Nanobody design against an HTH araC/xylS-type domain-containing protein

Target sequence: MTTIFFTLIRQHFKEQHNVQFYADKLFISRKYLTKVINKTMYKSPRDIIHQVLVVEARMLLRNSNSNVNEVASQLKFSDQASFIKFLKKHVGKSPLEYKGSDLY

Starting nanobody, numbered sequentially along the chain: EVQLVESGGGVVQPGGSLRLSCVASRIISISEELAWYRQTPGNQRDWLATILFGGITFYADSVKGRFTVSRDNAKNTVYLQMNSLRPEDTALYYCRDFGGGYWGQGTLVTVSS

The two are predicted to dock like this:
Amino acid sequence: MTTIFFTLIRQHFKEQHNVQFYADKLFISRKYLTKVINKTMYKSPRDIIHQVLVVEARMLLRNSNSNVNEVASQLKFSDQASFIKFLKKHVGKSPLEYKGSDLY
Amino acid sequence: EVQLVESGGGVVQPGGSLRLSCVASRIISISEELAWYRQTPGNQRDWLATILFGGITFYADSVKGRFTVSRDNAKNTVYLQMNSLRPEDTALYYCRDFGGGYWGQGTLVTVSS
């Protein structure tokens, strides 16, 4: 199951940020998915999806000619402000600060 | 059929460093998703670190900041760099994929003065 969860994340993480989507694709409850992933890695499924999004956001900011608004759109955030808030919450940095950091 | 082989263990002093290697027996068989574990006698294997696609990494709190997992796809090898080693890091270390692979023999790390 854990390998299939990682495969689904790889395929869908840019468009599907919600754990419920992945639990539905696995034909299990969110609670059961959380139990399995926590036993395997001591992490929640949400933490894994969010970290994957964080790493991709940095890659897009560094390796494309896309501005902050365009990266937010590519990762399906509702607007630039939501994307900025997400990054500040998860890495403590604005998109431009994170682009230049050695974190992650 | 595919086995992962751990190597690089040895005896080191507290504060020392060691780099472990995890190699697939065949060049095409190392998983994108791979984890390191360790085990002391009489205990379950304890998760330490995971590397996912795109080089994304996760660490147990007990090793975060001291251990680094990395991958060299050209060599079909995953590494665990262990810094600032402590006596409590003494254990048998294993790598394993999540695709139903088997446990290898492990590589022994002993941290003692």

All structures and binding changes here come from a computational model that assesses predicted interfaces, and none is measured.

1. The first mutant is F53L/I56R, in the binder's CDR2. F53 rests against target I9, R10 and V52, and I56 against target V52 and V55. The modelled interaction gets much weaker than that of the starting design, which remains the current lead. No reliable bound arrangement emerges. Shrinking one side chain and charging another probably suits this largely nonpolar patch badly.

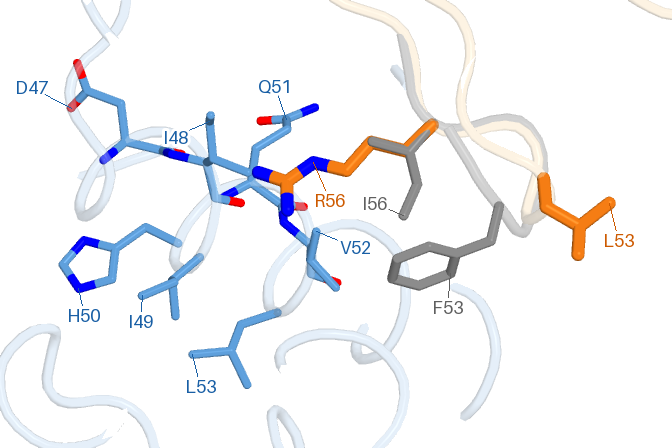
F53L/I56R overlaid on the earlier pose near target I48, Q51 and V52, with old side chains gray, new ones orange and target residues blue. Only one of the repeated predictions is pictured each time, with dashes for its possible hydrogen bonds; the discussion ignores those that don't recur across predictions.

2. E33N/G99P spans CDR1 and CDR3. E33 touches target F6 and forms a salt bridge with target R10, while G99 makes a backbone hydrogen bond to target T3. This is a far poorer predicted binder, and the model cannot place it with confidence. Proline restricts the backbone and has no amide hydrogen, so it may distort CDR3, though neither edit is tested alone.

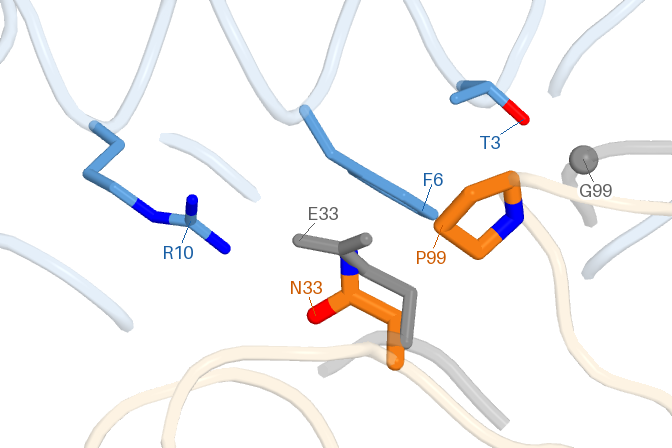
E33N/G99P with target T3, F6 and R10.

3. L52K/F53L/Y59R changes three CDR2 residues. L52 lies against target F6, F53 covers target I9, R10 and V52, and Y59 has a backbone hydrogen bond to target K43. Predicted binding falls sharply, leaving no dependable pose to inspect. Two new positive charges may be unwelcome on a surface that carries R10 and K43, especially with less nonpolar bulk to compensate.

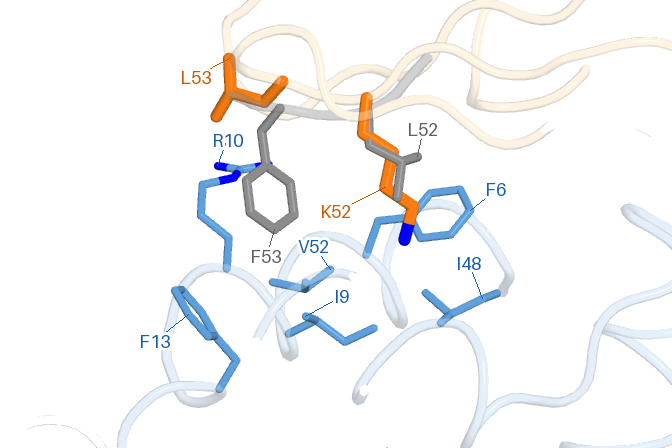
F53L and L52K superimposed on the earlier pose beside target F6, I9, R10 and V52.

4. F58L/F98W replaces two phenylalanines. F58 in CDR2 meets target M41, I48 and Q51. F98 in CDR3 meets target T2, T3, F6 and T40, with a backbone hydrogen bond to T3. The modelled interaction gets weaker, and the binder's position becomes uncertain. Leucine may underfill the first site, or tryptophan may crowd the second.

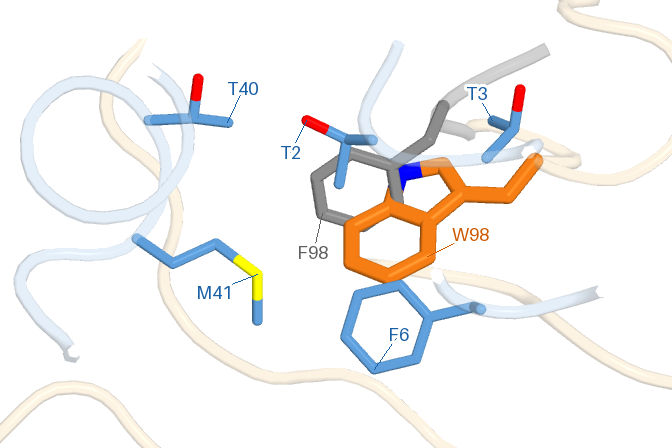
F98W among target T2, T3, F6, T40 and M41.

5. G100Y/G101N alters two CDR3 glycines that have no steady contact with the target. The mutant is a better predicted binder and becomes the current lead. Neither new side chain engages the target consistently, and target T3 loses both its packing with binder F98 and its hydrogen bond with binder G99. The contacts do not explain the gain, although replacing glycines could make the loop less floppy.

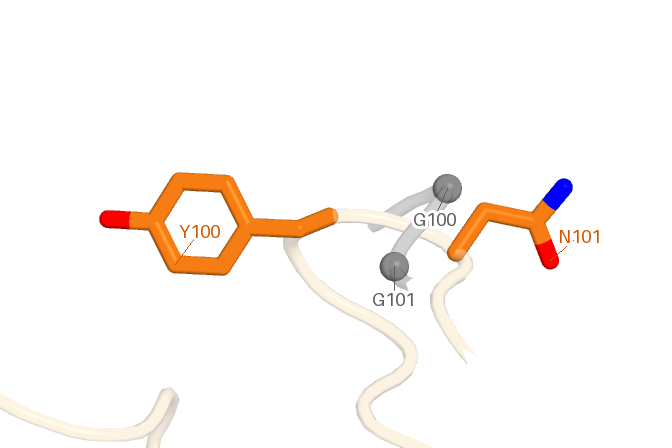
G100Y/G101N, with no target residue near enough to draw.

6. F98L/G99D edits the two preceding positions. F98 now touches target F6 and T40 and keeps its backbone bond to target T3, which G99 only grazes. The modelled interaction is much weaker than the current lead's. With no trustworthy pose, the cause is unclear, and the result speaks only to this pair in this sequence background.

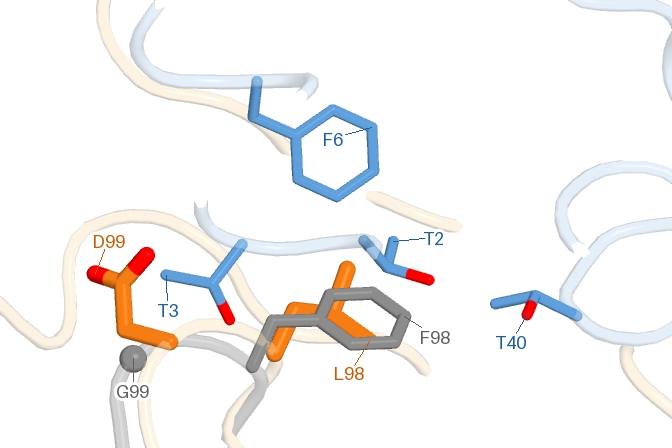
F98L/G99D placed on the earlier pose with target T2, T3, F6 and T40.

7. F53D/F58S puts small polar residues in place of two CDR2 rings. F53 contacts target I9, R10 and V52, and F58 contacts target M41, I48 and Q51. The result is a far poorer predicted binder with no well-defined placement. Aspartate could in principle pair with target R10, but the loss of so much hydrophobic surface probably dominates.

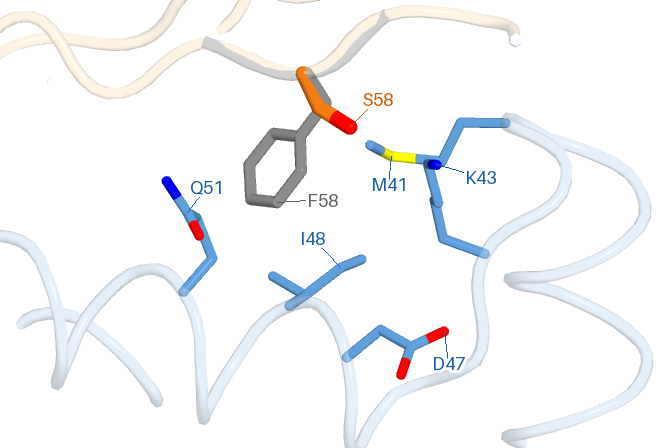
F58S overlaid on the earlier pose near target M41, K43, I48 and Q51.

8. In F58K/Y59K/F98Y, the old F58 sits against target M41, I48 and Q51, and F98 against target F6 and T40. Y59 and F98 make backbone hydrogen bonds to target K43 and T3, respectively. The modelled interaction weakens greatly, and no convincing complex is found. Lysines near target K43 may be repelled, and the tyrosine hydroxyl may be hard to accommodate.

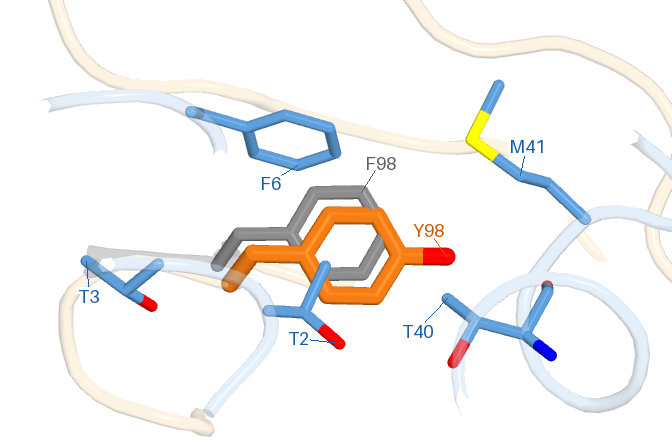
F98Y set on the earlier pose beside target T3, F6, T40 and M41.

9. L52Y/F53G/I56Y redistributes the aromatic bulk of CDR2. L52 touches target F6, F53 touches target I9, R10 and V52, and I56 touches target V52 and V55. Predicted binding is much weaker, with the pose unresolved. Glycine removes the side chain at 53 entirely, and the flanking tyrosines apparently cannot stand in for it.

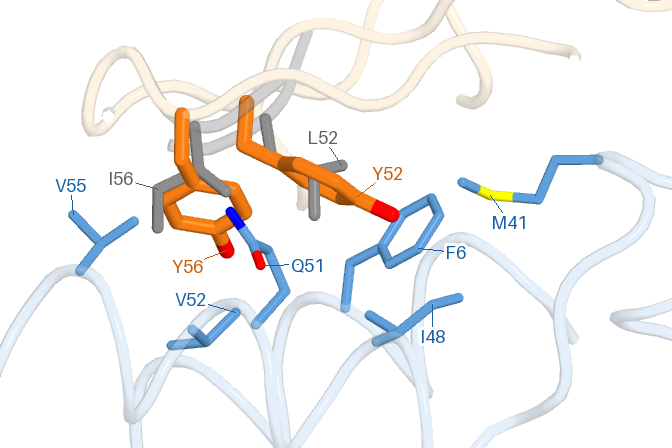
I56Y and L52Y superimposed on the earlier pose with target F6, I48, V52 and V55.

10. E32L/E33Y removes two negative charges from CDR1. In the current lead, E32 forms a salt bridge with target R10 and E33 leans on target F6. The mutant is a poorer predicted binder. Y33 reaches target T3 as well as F6, and binder G99 regains its backbone bond to T3, but L32 finds no lasting partner. The lost salt bridge plausibly outweighs the added contacts.

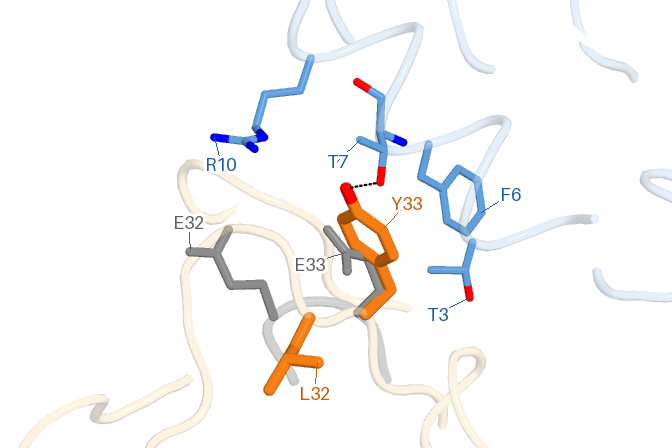
E32L/E33Y with target T3, F6, T7 and R10.

11. T57P/R96I/F98G involves both CDR2 and CDR3. T57 has no stable target contact, R96 just brushes target T40, and F98 lies on target F6 and T40 with a backbone bond to T3. The modelled interaction gets much weaker, and the binder cannot be reliably positioned. Losing the side chain at 98 may leave target F6 partly uncovered, while proline may disturb the backbone beside binder F58.

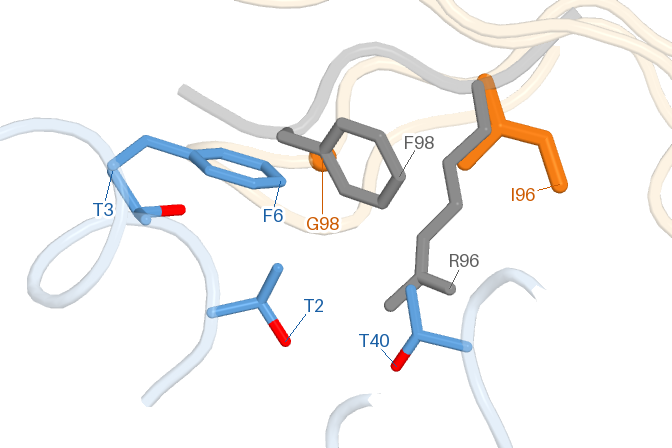
F98G and R96I placed on the earlier pose near target T2, T3, F6 and T40.

12. E33L/G99Y adds hydrophobic surface where E33 touches target F6 and G99 skims target T3. Predicted binding weakens. L33 keeps the F6 contact and Y99 settles against T3, but binder F98 loses its contact with target F6. The new side chains may shift CDR3, trading away a more useful interaction.

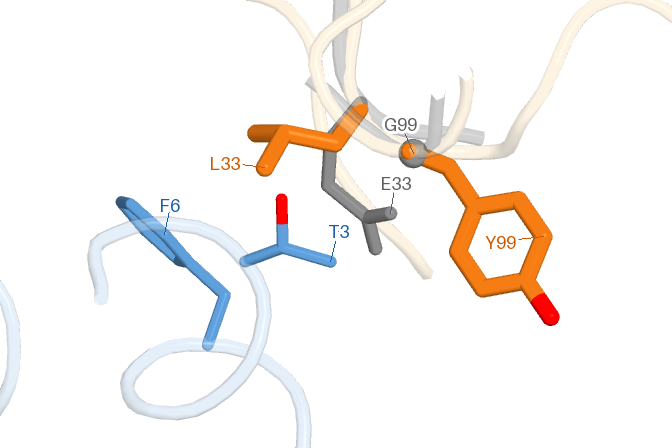
E33L/G99Y beside target T3 and F6.

13. E33N/L34M/F98L combines two CDR1 edits with one in CDR3. E33 and F98 both touch target F6, F98 also meets target T40 and bonds to T3, and L34 has no regular target contact. The modelled interaction gets stronger, making this the current lead. N33 and L98 stay on F6, L98 keeps the backbone bond but leaves T40, and M34 still has no steady partner. Binder W47 picks up target T40, and binder G99 bonds to T3 again. Smaller residues around F6 may let the binder seat better, though no single edit can be credited. Since E33N is tolerated here, proline looks the likelier problem in mutant 2.

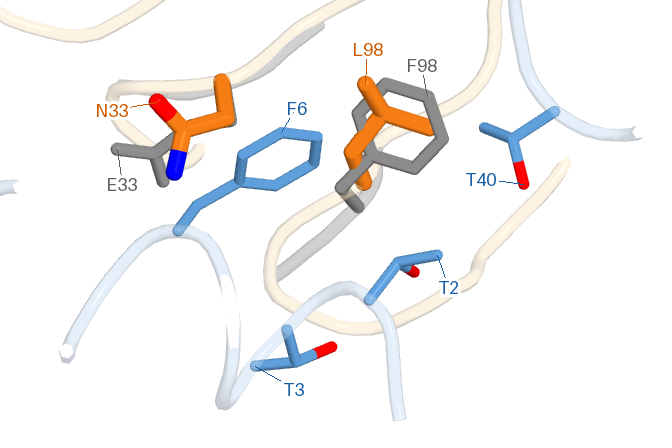
F98L and E33N with target T2, T3, F6 and T40.

14. I56V/G99D trims a side chain lying on target V52 and V55 and replaces the glycine that hydrogen-bonds to target T3. This is a better predicted binder and takes over as the current lead. V56 keeps both contacts and adds target Q51, and binder F53 extends to target F13. D99 has no steady contact, and binder W47 lets go of target T40. Valine may allow CDR2 to sit closer to the target helices, but its effect is not isolated. F98L and G99D, unfavorable together in mutant 6, are now both present, so their effect seems to depend on the surrounding sequence.

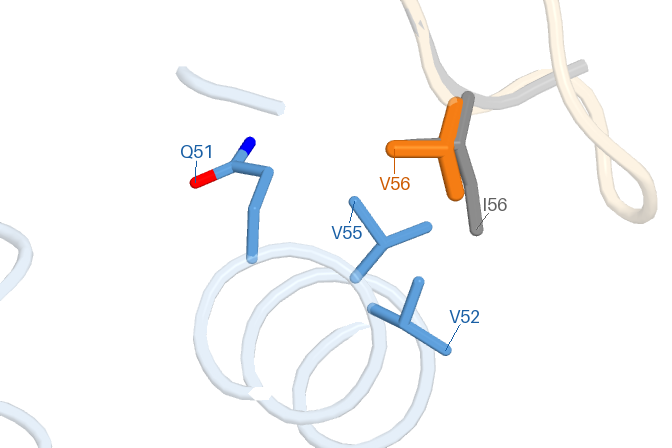
I56V against target Q51, V52 and V55.

15. G54T/F58Y adds a side chain at G54, which lightly contacts target V55, and a hydroxyl to F58, which lies among target M41, K43, I48 and Q51. The modelled interaction gets much weaker, and the binder adopts a different pose. T54 meets target F6 and V52 with a backbone bond to R10, while Y58 moves to target V55, E56 and M59 and hydrogen-bonds to E56. The previous arrangement may lack room for one or both additions.

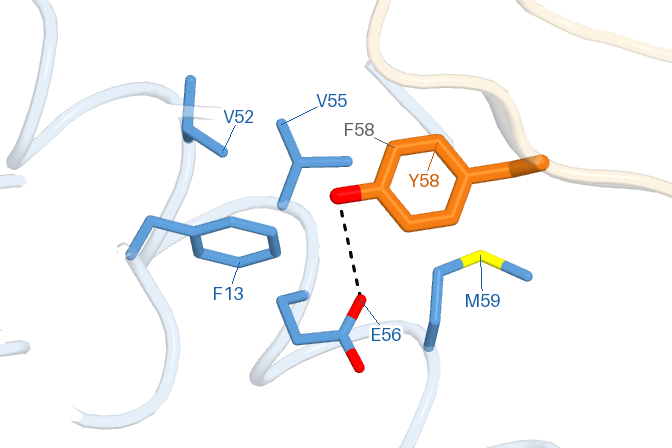
F58Y near target V55, E56 and M59, with the earlier binder overlaid on the new pose.

16. E32R/L52W reverses the charge that pairs with target R10 and enlarges the leucine resting on target F6. A far poorer predicted binder results, without a credible pose. Arginine would be expected to repel target R10, and tryptophan may be too large for the space beside F6.

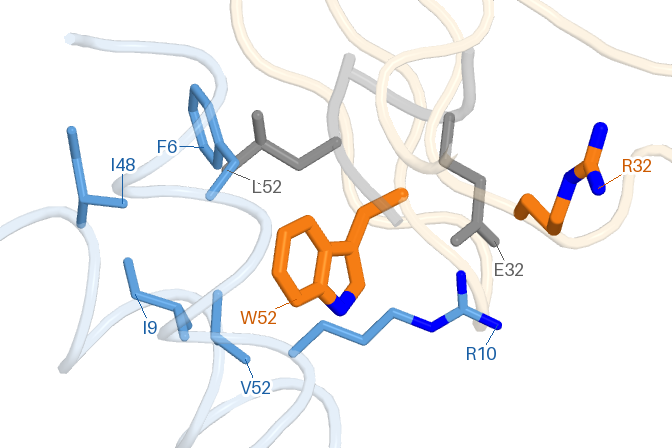
E32R/L52W with target F6, I9, R10, I48 and V52.

17. N33S/L52F/F53W changes N33 and L52, both on target F6, along with F53, which spans target I9, R10, F13 and V52. Predicted binding drops steeply, and the current lead stands. The placement is too uncertain to show new contacts, but two enlarged neighbors may overfill this part of the interface.

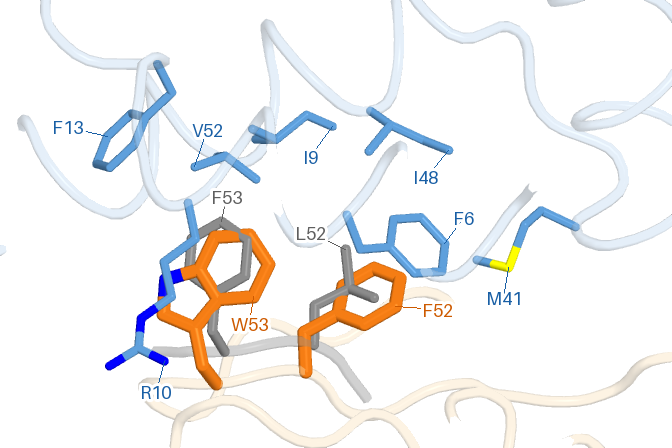
F53W and L52F among target F6, I9, R10, F13 and V52.

The best design overall is mutant 14, which carries E33N/L34M/I56V/F98L/G99D/G100Y/G101N. It is a far better predicted binder than the starting nanobody, and its interface is modelled with moderate confidence.

Final sequence: EVQLVESGGGVVQPGGSLRLSCVASRIISISENMAWYRQTPGNQRDWLATILFGGVTFYADSVKGRFTVSRDNAKNTVYLQMNSLRPEDTALYYCRDLDYNYWGQGTLVTVSS

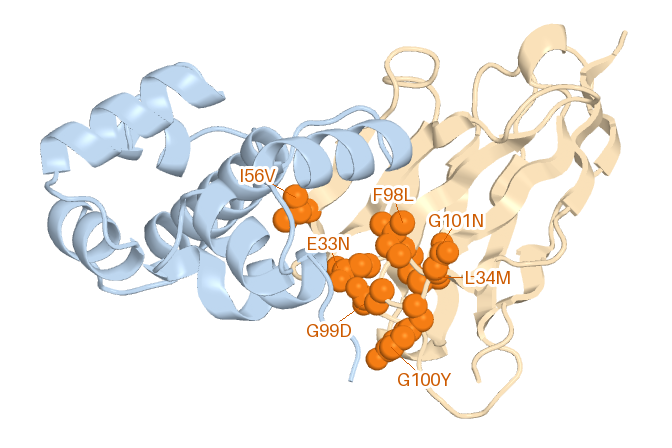
The final complex, with the target pale blue, the binder pale orange and side chains that differ from the start as orange spheres.

The predictions favor a closely fitted hydrophobic CDR2. Binder F53 covers target I9, R10, F13 and V52, and binder F58 covers target M41, K43, I48 and Q51. Every mutant that replaces either ring fares worse, even with another aromatic, though always alongside other edits. Compact side chains are favored around them: V56 on target Q51, V52 and V55, and L52, L98 and N33 on target F6.

The modelled interface also favors an acidic residue at binder position 32 to pair with target R10. The framework supplies further contacts that no edit tests. Binder W47 lies on target M41, Y42 and K43, binder T50 touches M41, and binder D46 and Y37 hydrogen-bond to target Y42 and the T40 backbone, respectively.

The predictions argue against positive charge at binder positions 32, 52, 56, 58 and 59, aromatic rings at 52 and 56, glycine at 53 and 98, and proline at 57 and 99, although all of this evidence comes from combined edits. They leave more room for change at positions with no steady target contact, such as 34, 100 and 101.